# A nanobody at the surface of a DUF6984 family protein

The target, a DUF6984 family protein from the Rhizobium/Agrobacterium group (possibly one domain of it): MPRGLTDDEKQLLKTLVGEGAPFFRDLETQIESCLVEEVPEGGLELKPIDGRRLEVSDTVLGSGSIYDVDDVPIIFDLLQYDGYIAKLLIEKADSSSIKRALNYREIRALGYGRGLSLER

The starting nanobody, 119 residues long: QVQLVESGGGLVQPGGSLRLSCAASGFTLSNYRMYWVRQAPGKGPEWLSHMIGIGISFKYTDSVKGRFTISRDNAKNTLYLQMNSLKPDDTAVYYCVAKDYLRPGLEYWGQGTQVTVSS

Predicted structure:
């Protein structure tokens, strides 16, 4: 049976997108009502059962990262399909196995609205 | 069919600057996670930064922090790496890499462009 998001997971998803996003309130409603399945390759399948369709066209709503113990980054992307959050993609940059335990509070993100430049 | 072509490398003196380009064809840059990676002689690959379609989350290694800036031009479907204050330790082949959001193990690499920093 699918489960709900944990409080740490909810906070991670909000952090990846950032409170500056114009759709952030609708995102919060989807997150609070979300059913979750963990996937074998890592990450989460997300199925919100409440909330309005987000007014967005980009597949990735937000991103964050942290270095693994071998200094290869682990990337966290929140994906949407058709205006609904759908997947938390967790992938190591070189496609090798993730070696560290993941602490969602350590993950850094720039948030929505930074445009196309890189900041840390 | 995805294709990535890096350019802008060359020989430069310490303290100099270069701007690398990665021209993409066969896909729209904003639909892929894009990376810059470098490989120095006798060393393993060093992942420098990445960029996504709407927001930007990136990691620079401590060795390049504050000196390198990634950017893109969507109209030209081109990713850039602005490299300032270059040091001999920055000598490497620089690659851009594209990873498909829908197929996490699938990646595309360019041919690389050589950067040599020498006095």
């Amino acid at each position: 049976m699918p489960r709900g998001l944990t409080d740490d997971e909810k906070q991670l998803l909000k952090t990846l997108v950032g409170e500056g996003a114009p759709f952030f309130r609708d995102l919060e409603t989807q997150i609070e009502s979300c059913l979750v399945e963990e996937v074998p390759e890592g990450g989460l399948e997300l199925k919100p059962i409440d909330g309005r369709r987000l007014e967005v066209s980009d597949t990735v709503l937000g991103s964050g990262s942290i270095y693994d113990v071998d200094d290869v980054p682990i990337i966290f992307d929140l994906l949407q399909y058709d205006g609904y959050i759908a997947k938390l993609l967790i992938e190591k940059a070189d496609s090798s196995s993730i070696k560290r335990a993941l602490n969602y509070r350590e993950i850094r993100a720039l948030g929505y609205g930074r445009g196309l430049s890189l900041e840390r | 069919q995805v294709q990535l072509v890096e350019s802008g490398g060359g020989l430069v003196q310490p303290g100099g600057s270069l701007r690398l380009s990665c021209a993409a064809s066969g896909f729209t840059l904003s639909n892929y996670r894009m990376y810059w990676v470098r490989q120095a002689p006798g060393k393993g690959p060093e992942w420098l930064s990445h960029m996504i379609g709407i927001g930007i989350s990136f990691k620079y290694t401590d060795s390049v922090k504050g000196r390198f800036t990634i950017s893109r031009d969507n109209a030209k479907n081109t990713l850039y790496l602005q490299m300032n204050s270059l040091k001999p330790d920055d000598t490497a082949v620089y690659y851009c890499v594209a990873k498909d959001y829908l197929r996490p193990g699938l990646e595309y690499w360019g041919q690389g462009t050589q950067v040599t920093v020498s006095s």

The site lies mainly on the target's strands, where hydrophobic Val60, Pro73, Ile75 and Leu79 mix with polar Ser63, Ser65 and Tyr67 and acidic Asp77 and Glu91. Neighbouring loops supply Asp58, Ala93 and Tyr112. At the start, the nanobody's Arg33 and Lys99 form salt bridges to the strand acids, framework Trp47 rests on target Val72 and Pro73, and CDR2 reaches toward the target's C-terminal tail.

All structures and binding effects here are computed predictions, not experimental results. Numbering runs sequentially along each chain rather than by an antibody scheme. Mutations are always in the nanobody, and each mutant is built on and compared with the running best, initially the starting design.

## CDR1 and CDR2 against the strands and tail

Ile56His with Phe58Arg is predicted to be damaging. In the starting design, Ile56 lies against target Leu110 and Gly115, and Phe58 against Ser117, Leu118 and Arg120 of the tail. Both replacements are more polar, and the new arginine may be repelled by target Arg120, but the mutant has no reliable pose in which to check.

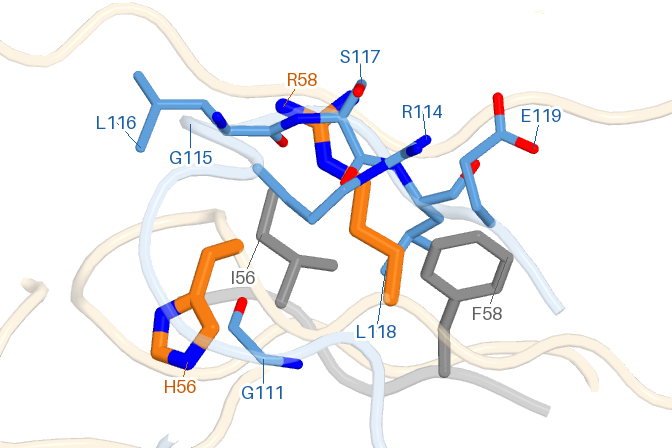
Ile56His and Phe58Arg laid onto the earlier pose near target Gly115, Ser117 and Leu118, with old side chains gray, new ones orange and target residues blue. Only one of the repeated predictions is pictured each time, with dashes for its possible hydrogen bonds; the text goes by what most predictions agree on, which may be fewer bonds.

Combining Tyr35Pro and Phe58Tyr is expected to give a weaker binder. Proline removes the CDR1 ring that touches target Ala93 and may disturb the local backbone, while tyrosine only adds a hydroxyl to the ring facing the tail. Proline is the likelier cause, although the placement of this mutant is uncertain.

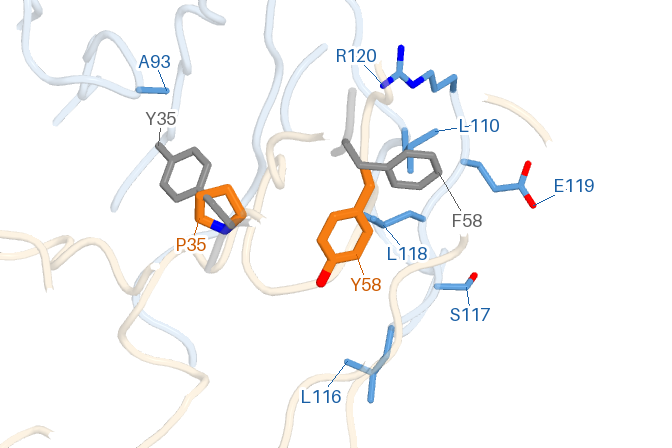
Tyr35Pro and Phe58Tyr overlaid on the earlier pose, with target Ala93, Leu118 and Arg120.

The mutant carrying Arg33Lys and Ile52Leu is expected to be a stronger binder. Lysine keeps arginine's contact with target Ile75 and its salt bridges to Asp77 and Glu91. Leu52 holds on to target Ser63 but exchanges Val60 for Gly64 and Ile75. The pose shifts: the nanobody's His50 leaves Ile75 and hydrogen bonds to target Ser65, Tyr35 gains target Pro73, and Asn31 meets target Leu118. These conservative changes may together seat the nanobody better on the strands, and both enter the running best.

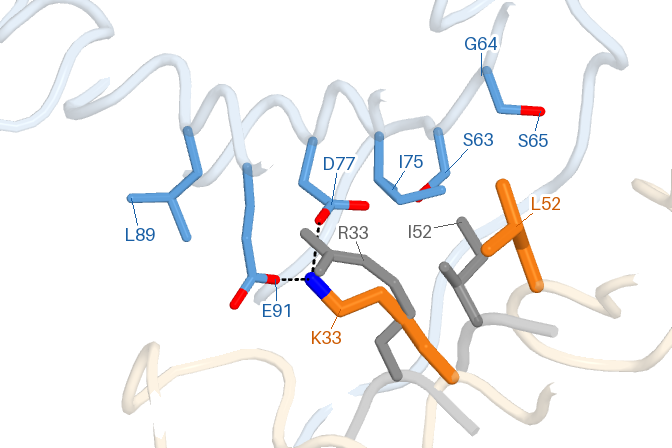
Arg33Lys and Ile52Leu beside target Ser63, Gly64, Ile75, Asp77 and Glu91.

Tyr35Trp together with Ser57Asp is predicted to be severely damaging. Tyr35 now fits against target Pro73 and Ala93, where a larger ring may lack room. Ser57 has no lasting contact, and aspartate adds a charge there. Without a dependable pose, the cause stays open.

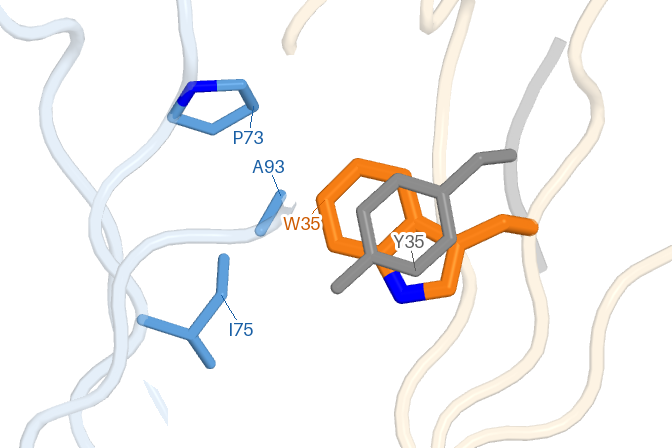
Tyr35Trp among target Pro73, Ile75 and Ala93.

With Gly53Asp and Leu102Phe, the nanobody is expected to be a weaker binder. Gly53 only grazes target Leu116, whereas aspartate brings a charge against hydrophobic target Val60. In CDR3, the new phenylalanine keeps target Leu79 but trades Leu118 for Thr59. As the pose moves, His50 regains target Ile75 and Asn31 loses target Leu118. Either the poorly matched charge or the extra bulk could be responsible.

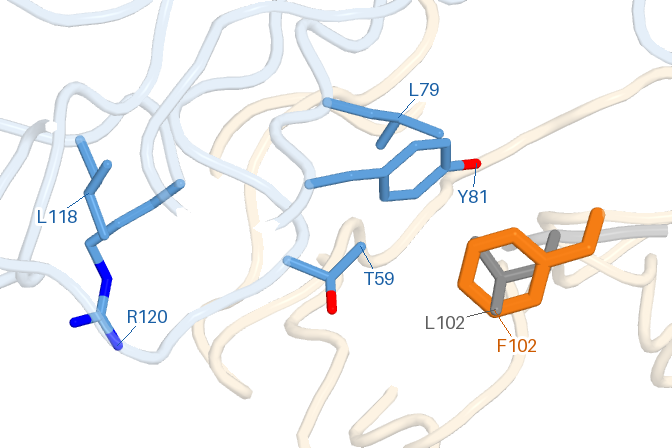
Leu102Phe with target Thr59, Leu79 and Leu118.

Pairing Leu29Ile with Ser57Ile is predicted to be highly damaging. Neither original residue touches the target consistently, and the mutant finds no trustworthy pose, so contacts offer no explanation. An effect on loop shape is possible.

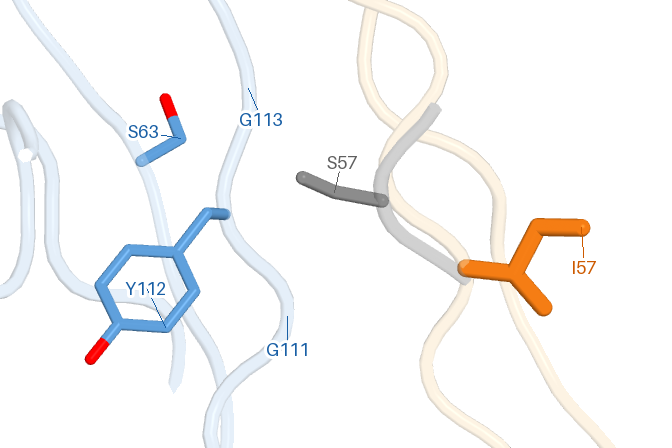
Ser57Ile placed on the earlier pose near target Ser63 and Tyr112.

Asn31Asp plus the reversion Lys33Arg is expected to make a weaker binder. Arginine preserves the contacts with target Ile75, Asp77 and Glu91, but Asp31 no longer lies on target Leu118. In the shifted pose, the nanobody's Phe58 picks up target Leu116 and Lys99 stops packing against target Ala93. Salt bridges alone evidently do not decide the outcome, and this pair cannot establish that lysine is better than arginine.

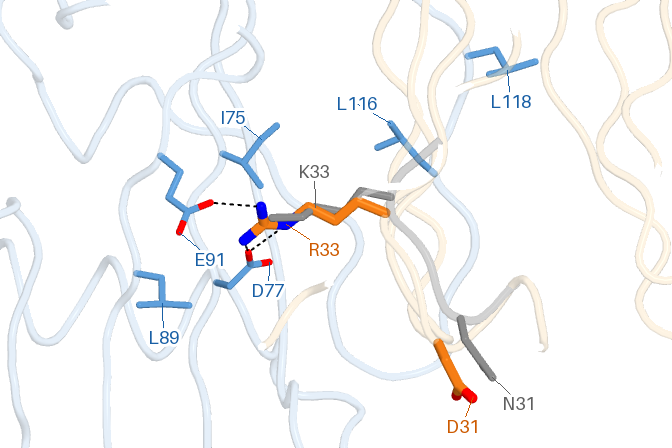
Asn31Asp and Lys33Arg with target Ile75, Asp77, Glu91 and Leu118.

Introducing Ser30Ile and Leu52Tyr is expected to yield a much weaker binder. Ser30 merely brushes target Leu116, but Leu52 is settled against target Ser63, Gly64 and Ile75. Tyrosine may be too large for that spot, although no credible pose is available to confirm crowding.

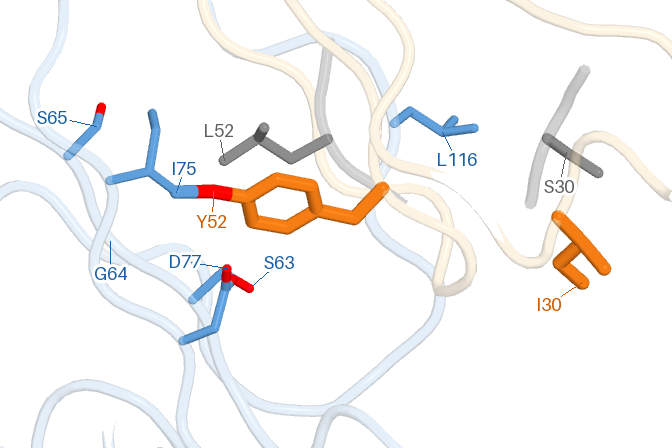
Ser30Ile and Leu52Tyr near target Ser63, Gly64, Ile75 and Leu116.

## The CDR2 tip and the CDR3 edge

Gly53Ser with Ile54Phe is predicted to be damaging. The original residues only skim target Leu116 and Arg114, respectively. Ser53 makes no lasting contact, while Phe54 reaches target Val60. As with Gly53Asp, the pose moves, His50 returns to target Ile75 and Asn31 leaves target Leu118. The repetition suggests that glycine at 53 helps CDR2 keep its shape, though neither mutant tests it alone.

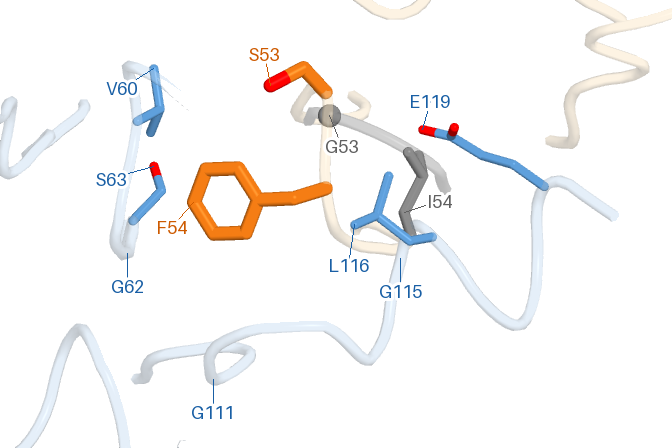
Gly53Ser and Ile54Phe beside target Val60, Ser63 and Leu116.

When Asn31Asp and Leu102Phe are combined, the predicted damage is large. Both original residues touch target Leu118, and Leu102 also covers target Leu79. The mutant cannot be placed reliably. Each mutation has already appeared in a design predicted to be weaker, so their costs may add up.

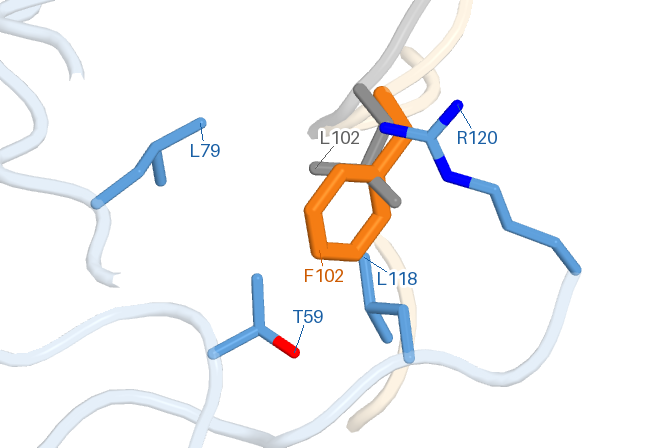
Leu102Phe superimposed on the earlier pose, with target Thr59, Leu79 and Leu118.

Leu102Pro and Gly105Ser together are predicted to be tolerated, with little net change. Proline gives up leucine's packing on target Leu79 and Leu118, and Asn31 also loses that Leu118 contact as the pose shifts. Ser105, however, hydrogen bonds to target Glu91, which glycine hardly reaches. The gain may offset the losses, and leucine at 102 appears dispensable in this setting. The running best is unchanged.

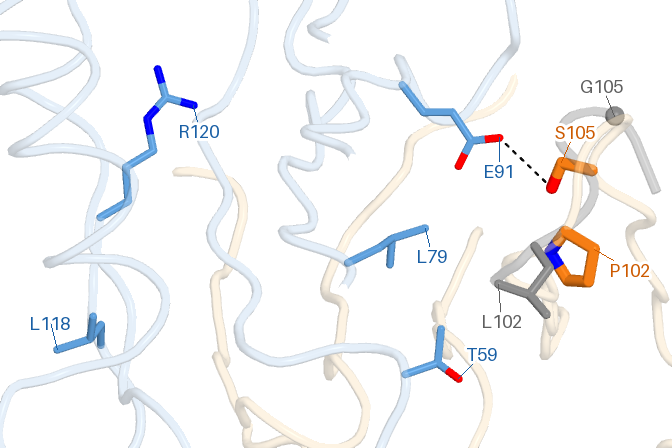
Leu102Pro and Gly105Ser with target Leu79, Glu91 and Leu118.

The Tyr35Pro and Ile56Gly mutant is expected to be a far weaker binder. Ile56 has only a glancing contact with target Arg114, whereas Tyr35 packs against target Pro73 and Ala93. Once again a mutant lacking this tyrosine has no reliable pose, which points toward position 35 without clearing the glycine.

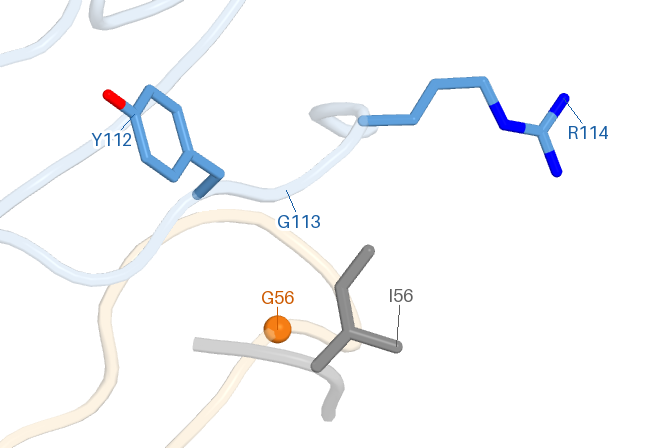
Ile56Gly laid over the earlier pose beside target Tyr112, Gly113 and Arg114.

Ile54Gly with Ile56Thr is predicted to be advantageous. Both isoleucines sit at the fringe of target Arg114, and their replacements are just as peripheral, Gly54 near target Leu116 and Thr56 near target Leu110. The contacts do not explain the gain. Perhaps the loop benefits from added flexibility, or from shedding hydrophobic groups with little to bury against. The running best takes on both mutations.

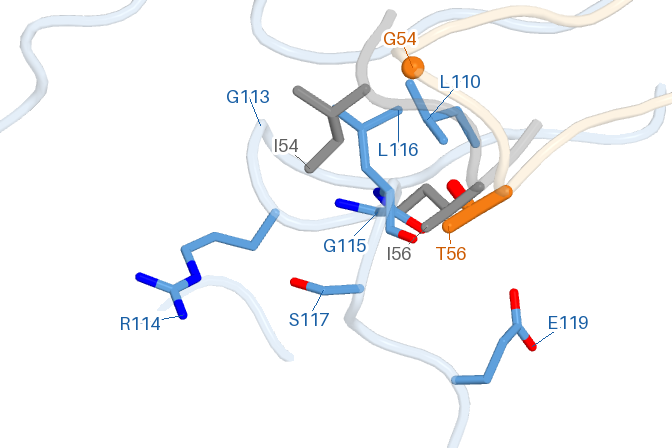
Ile54Gly and Ile56Thr near target Leu110, Arg114 and Leu116.

## The flanks of CDR2 and the CDR3 loop

His50Asn paired with Ser57Thr is expected to produce a much weaker binder. His50 hydrogen bonds to target Ser65 and Tyr67 and packs against both, as well as Pro73. The smaller asparagine scarcely reaches them. Thr57 loses serine's contact with target Leu110, and framework Trp47 comes off target Val72. Histidine probably suits this spot because its ring offers both packing surface and hydrogen bonding.

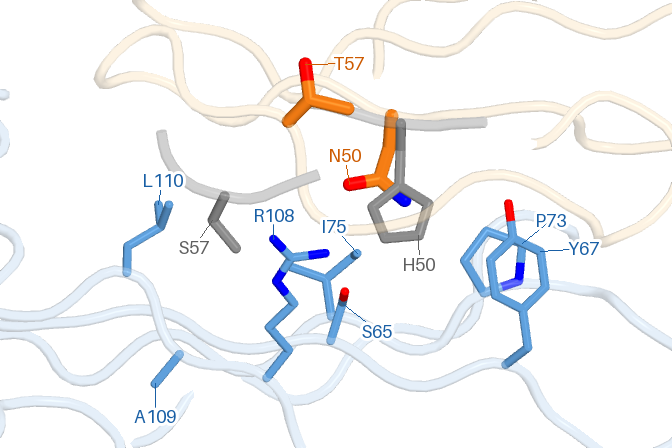
His50Asn and Ser57Thr with target Ser65, Tyr67, Pro73 and Leu110.

Phe58Ile and Tyr101Arg together are expected to give a stronger binder. In the current pose, neither phenylalanine nor isoleucine at 58 holds a target contact. Arg101 gives up tyrosine's packing on target Asp77, keeps Val60 and forms a salt bridge with target Asp58, while the nanobody's Pro104 settles onto target Glu91. Arginine's long aliphatic stem and charged tip suit a hydrophobic residue beside an acid, making it the likelier contributor. Both mutations are carried into the running best.

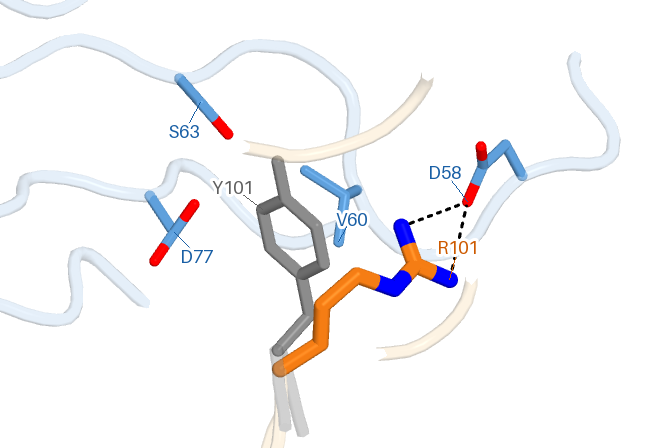
Tyr101Arg among target Asp58, Val60 and Asp77.

Leu52Gln with Ser57Tyr is predicted to be very damaging. Glutamine keeps target Ser63 and Ile75 but loses Gly64. Where Ser57 rests on target Tyr112, the new tyrosine spreads across target Gly64, Ser65 and Arg108 to Leu110, hydrogen bonding to Ser65 and the Arg108 backbone. The pose shifts, and although His50 regains target Ile75, Arg101 loses its salt bridge and Pro104 leaves target Glu91. New contacts in one loop can apparently come at the expense of more useful ones in another.

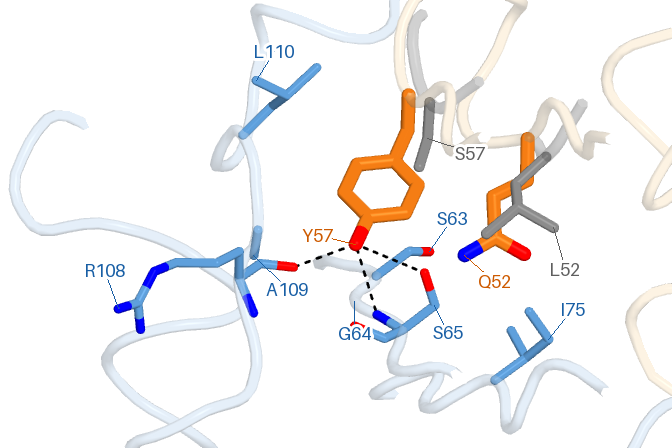
Leu52Gln and Ser57Tyr beside target Ser63, Ser65, Ile75 and Arg108.

Leu52Val plus Thr56Ser is predicted to be tolerated, leaving binding about level. Valine retains target Ile75 but falls short of Ser63 and Gly64. Position 56 remains marginal, moving from target Gly113 and Gly115 toward Arg114, and the nanobody's Lys59 gains a hydrogen bond to target Ser65. Modest aliphatic packing on Ile75 may be enough at 52. Neither mutation is kept.

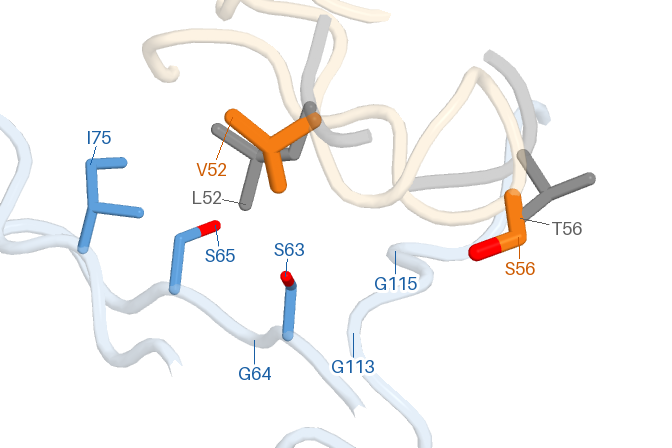
Leu52Val and Thr56Ser with target Ser63, Gly64, Ile75 and Gly113.

For Ser57Thr with Pro104Thr, the prediction is that the pair is tolerated, with essentially no change. Thr57 leaves target Tyr112 and only brushes Ser63, Ser65 and Leu110. Thr104 keeps target Glu91 but loses Leu89, and Tyr35 slips off target Ala93. The running best stays as it is. Since threonine at 57 is accommodated here, His50Asn probably caused the predicted damage in the earlier mutant containing Ser57Thr.

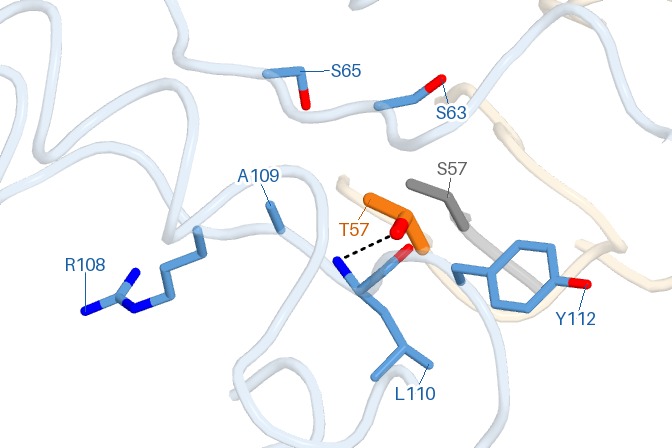
Ser57Thr near target Ser63, Ser65, Leu110 and Tyr112.

## The whole interface

The best design overall carries Arg33Lys, Ile52Leu, Ile54Gly, Ile56Thr, Phe58Ile and Tyr101Arg. It is expected to be a far stronger binder than the starting nanobody, with moderate confidence in its modelled interface.

Its sequence: QVQLVESGGGLVQPGGSLRLSCAASGFTLSNYKMYWVRQAPGKGPEWLSHMLGGGTSIKYTDSVKGRFTISRDNAKNTLYLQMNSLKPDDTAVYYCVAKDRLRPGLEYWGQGTQVTVSS

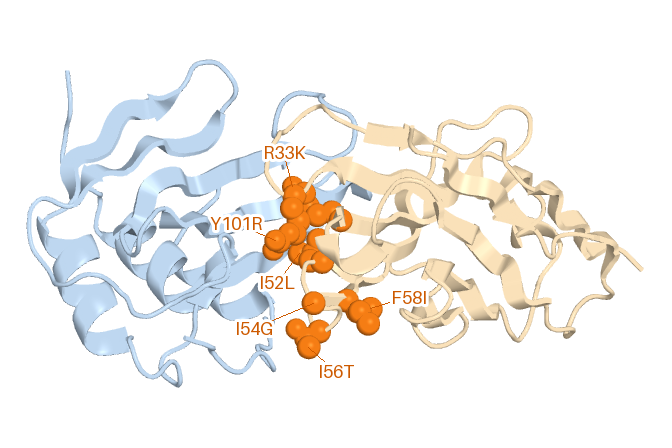
The final complex, with the target pale blue, the nanobody pale orange and side chains that differ from the start as orange spheres.

The predictions favor a binder that places positive side chains against the target's acids: Lys33 at target Asp77 and Glu91, Lys99 at Glu91, and Arg101 at target Asp58. The nanobody's Glu107 remains near target Glu91, an untested like-charge pairing. Alongside the salt bridges, the favored design has Tyr35 on target Pro73, Ile75 and Ala93, Trp47 on target Val72 and Pro73, and His50 packing and hydrogen bonding at target Ser65. A leucine or valine at 52 covers target Ile75, and the framework backbone hydrogen bonds to target Tyr67.

Around this core, the predictions favor small residues at 53, 54, 56 and 57, particularly glycine at 53, while the starting contacts with the target's tail appear expendable. They argue against replacing Tyr35 or His50, against tyrosine or glutamine at 52, and against bulk at 57, phenylalanine at 102 or aspartate at 31 and 53. Because every mutation was tried with a partner, these preferences are inferences about single positions, best supported where a pattern repeats.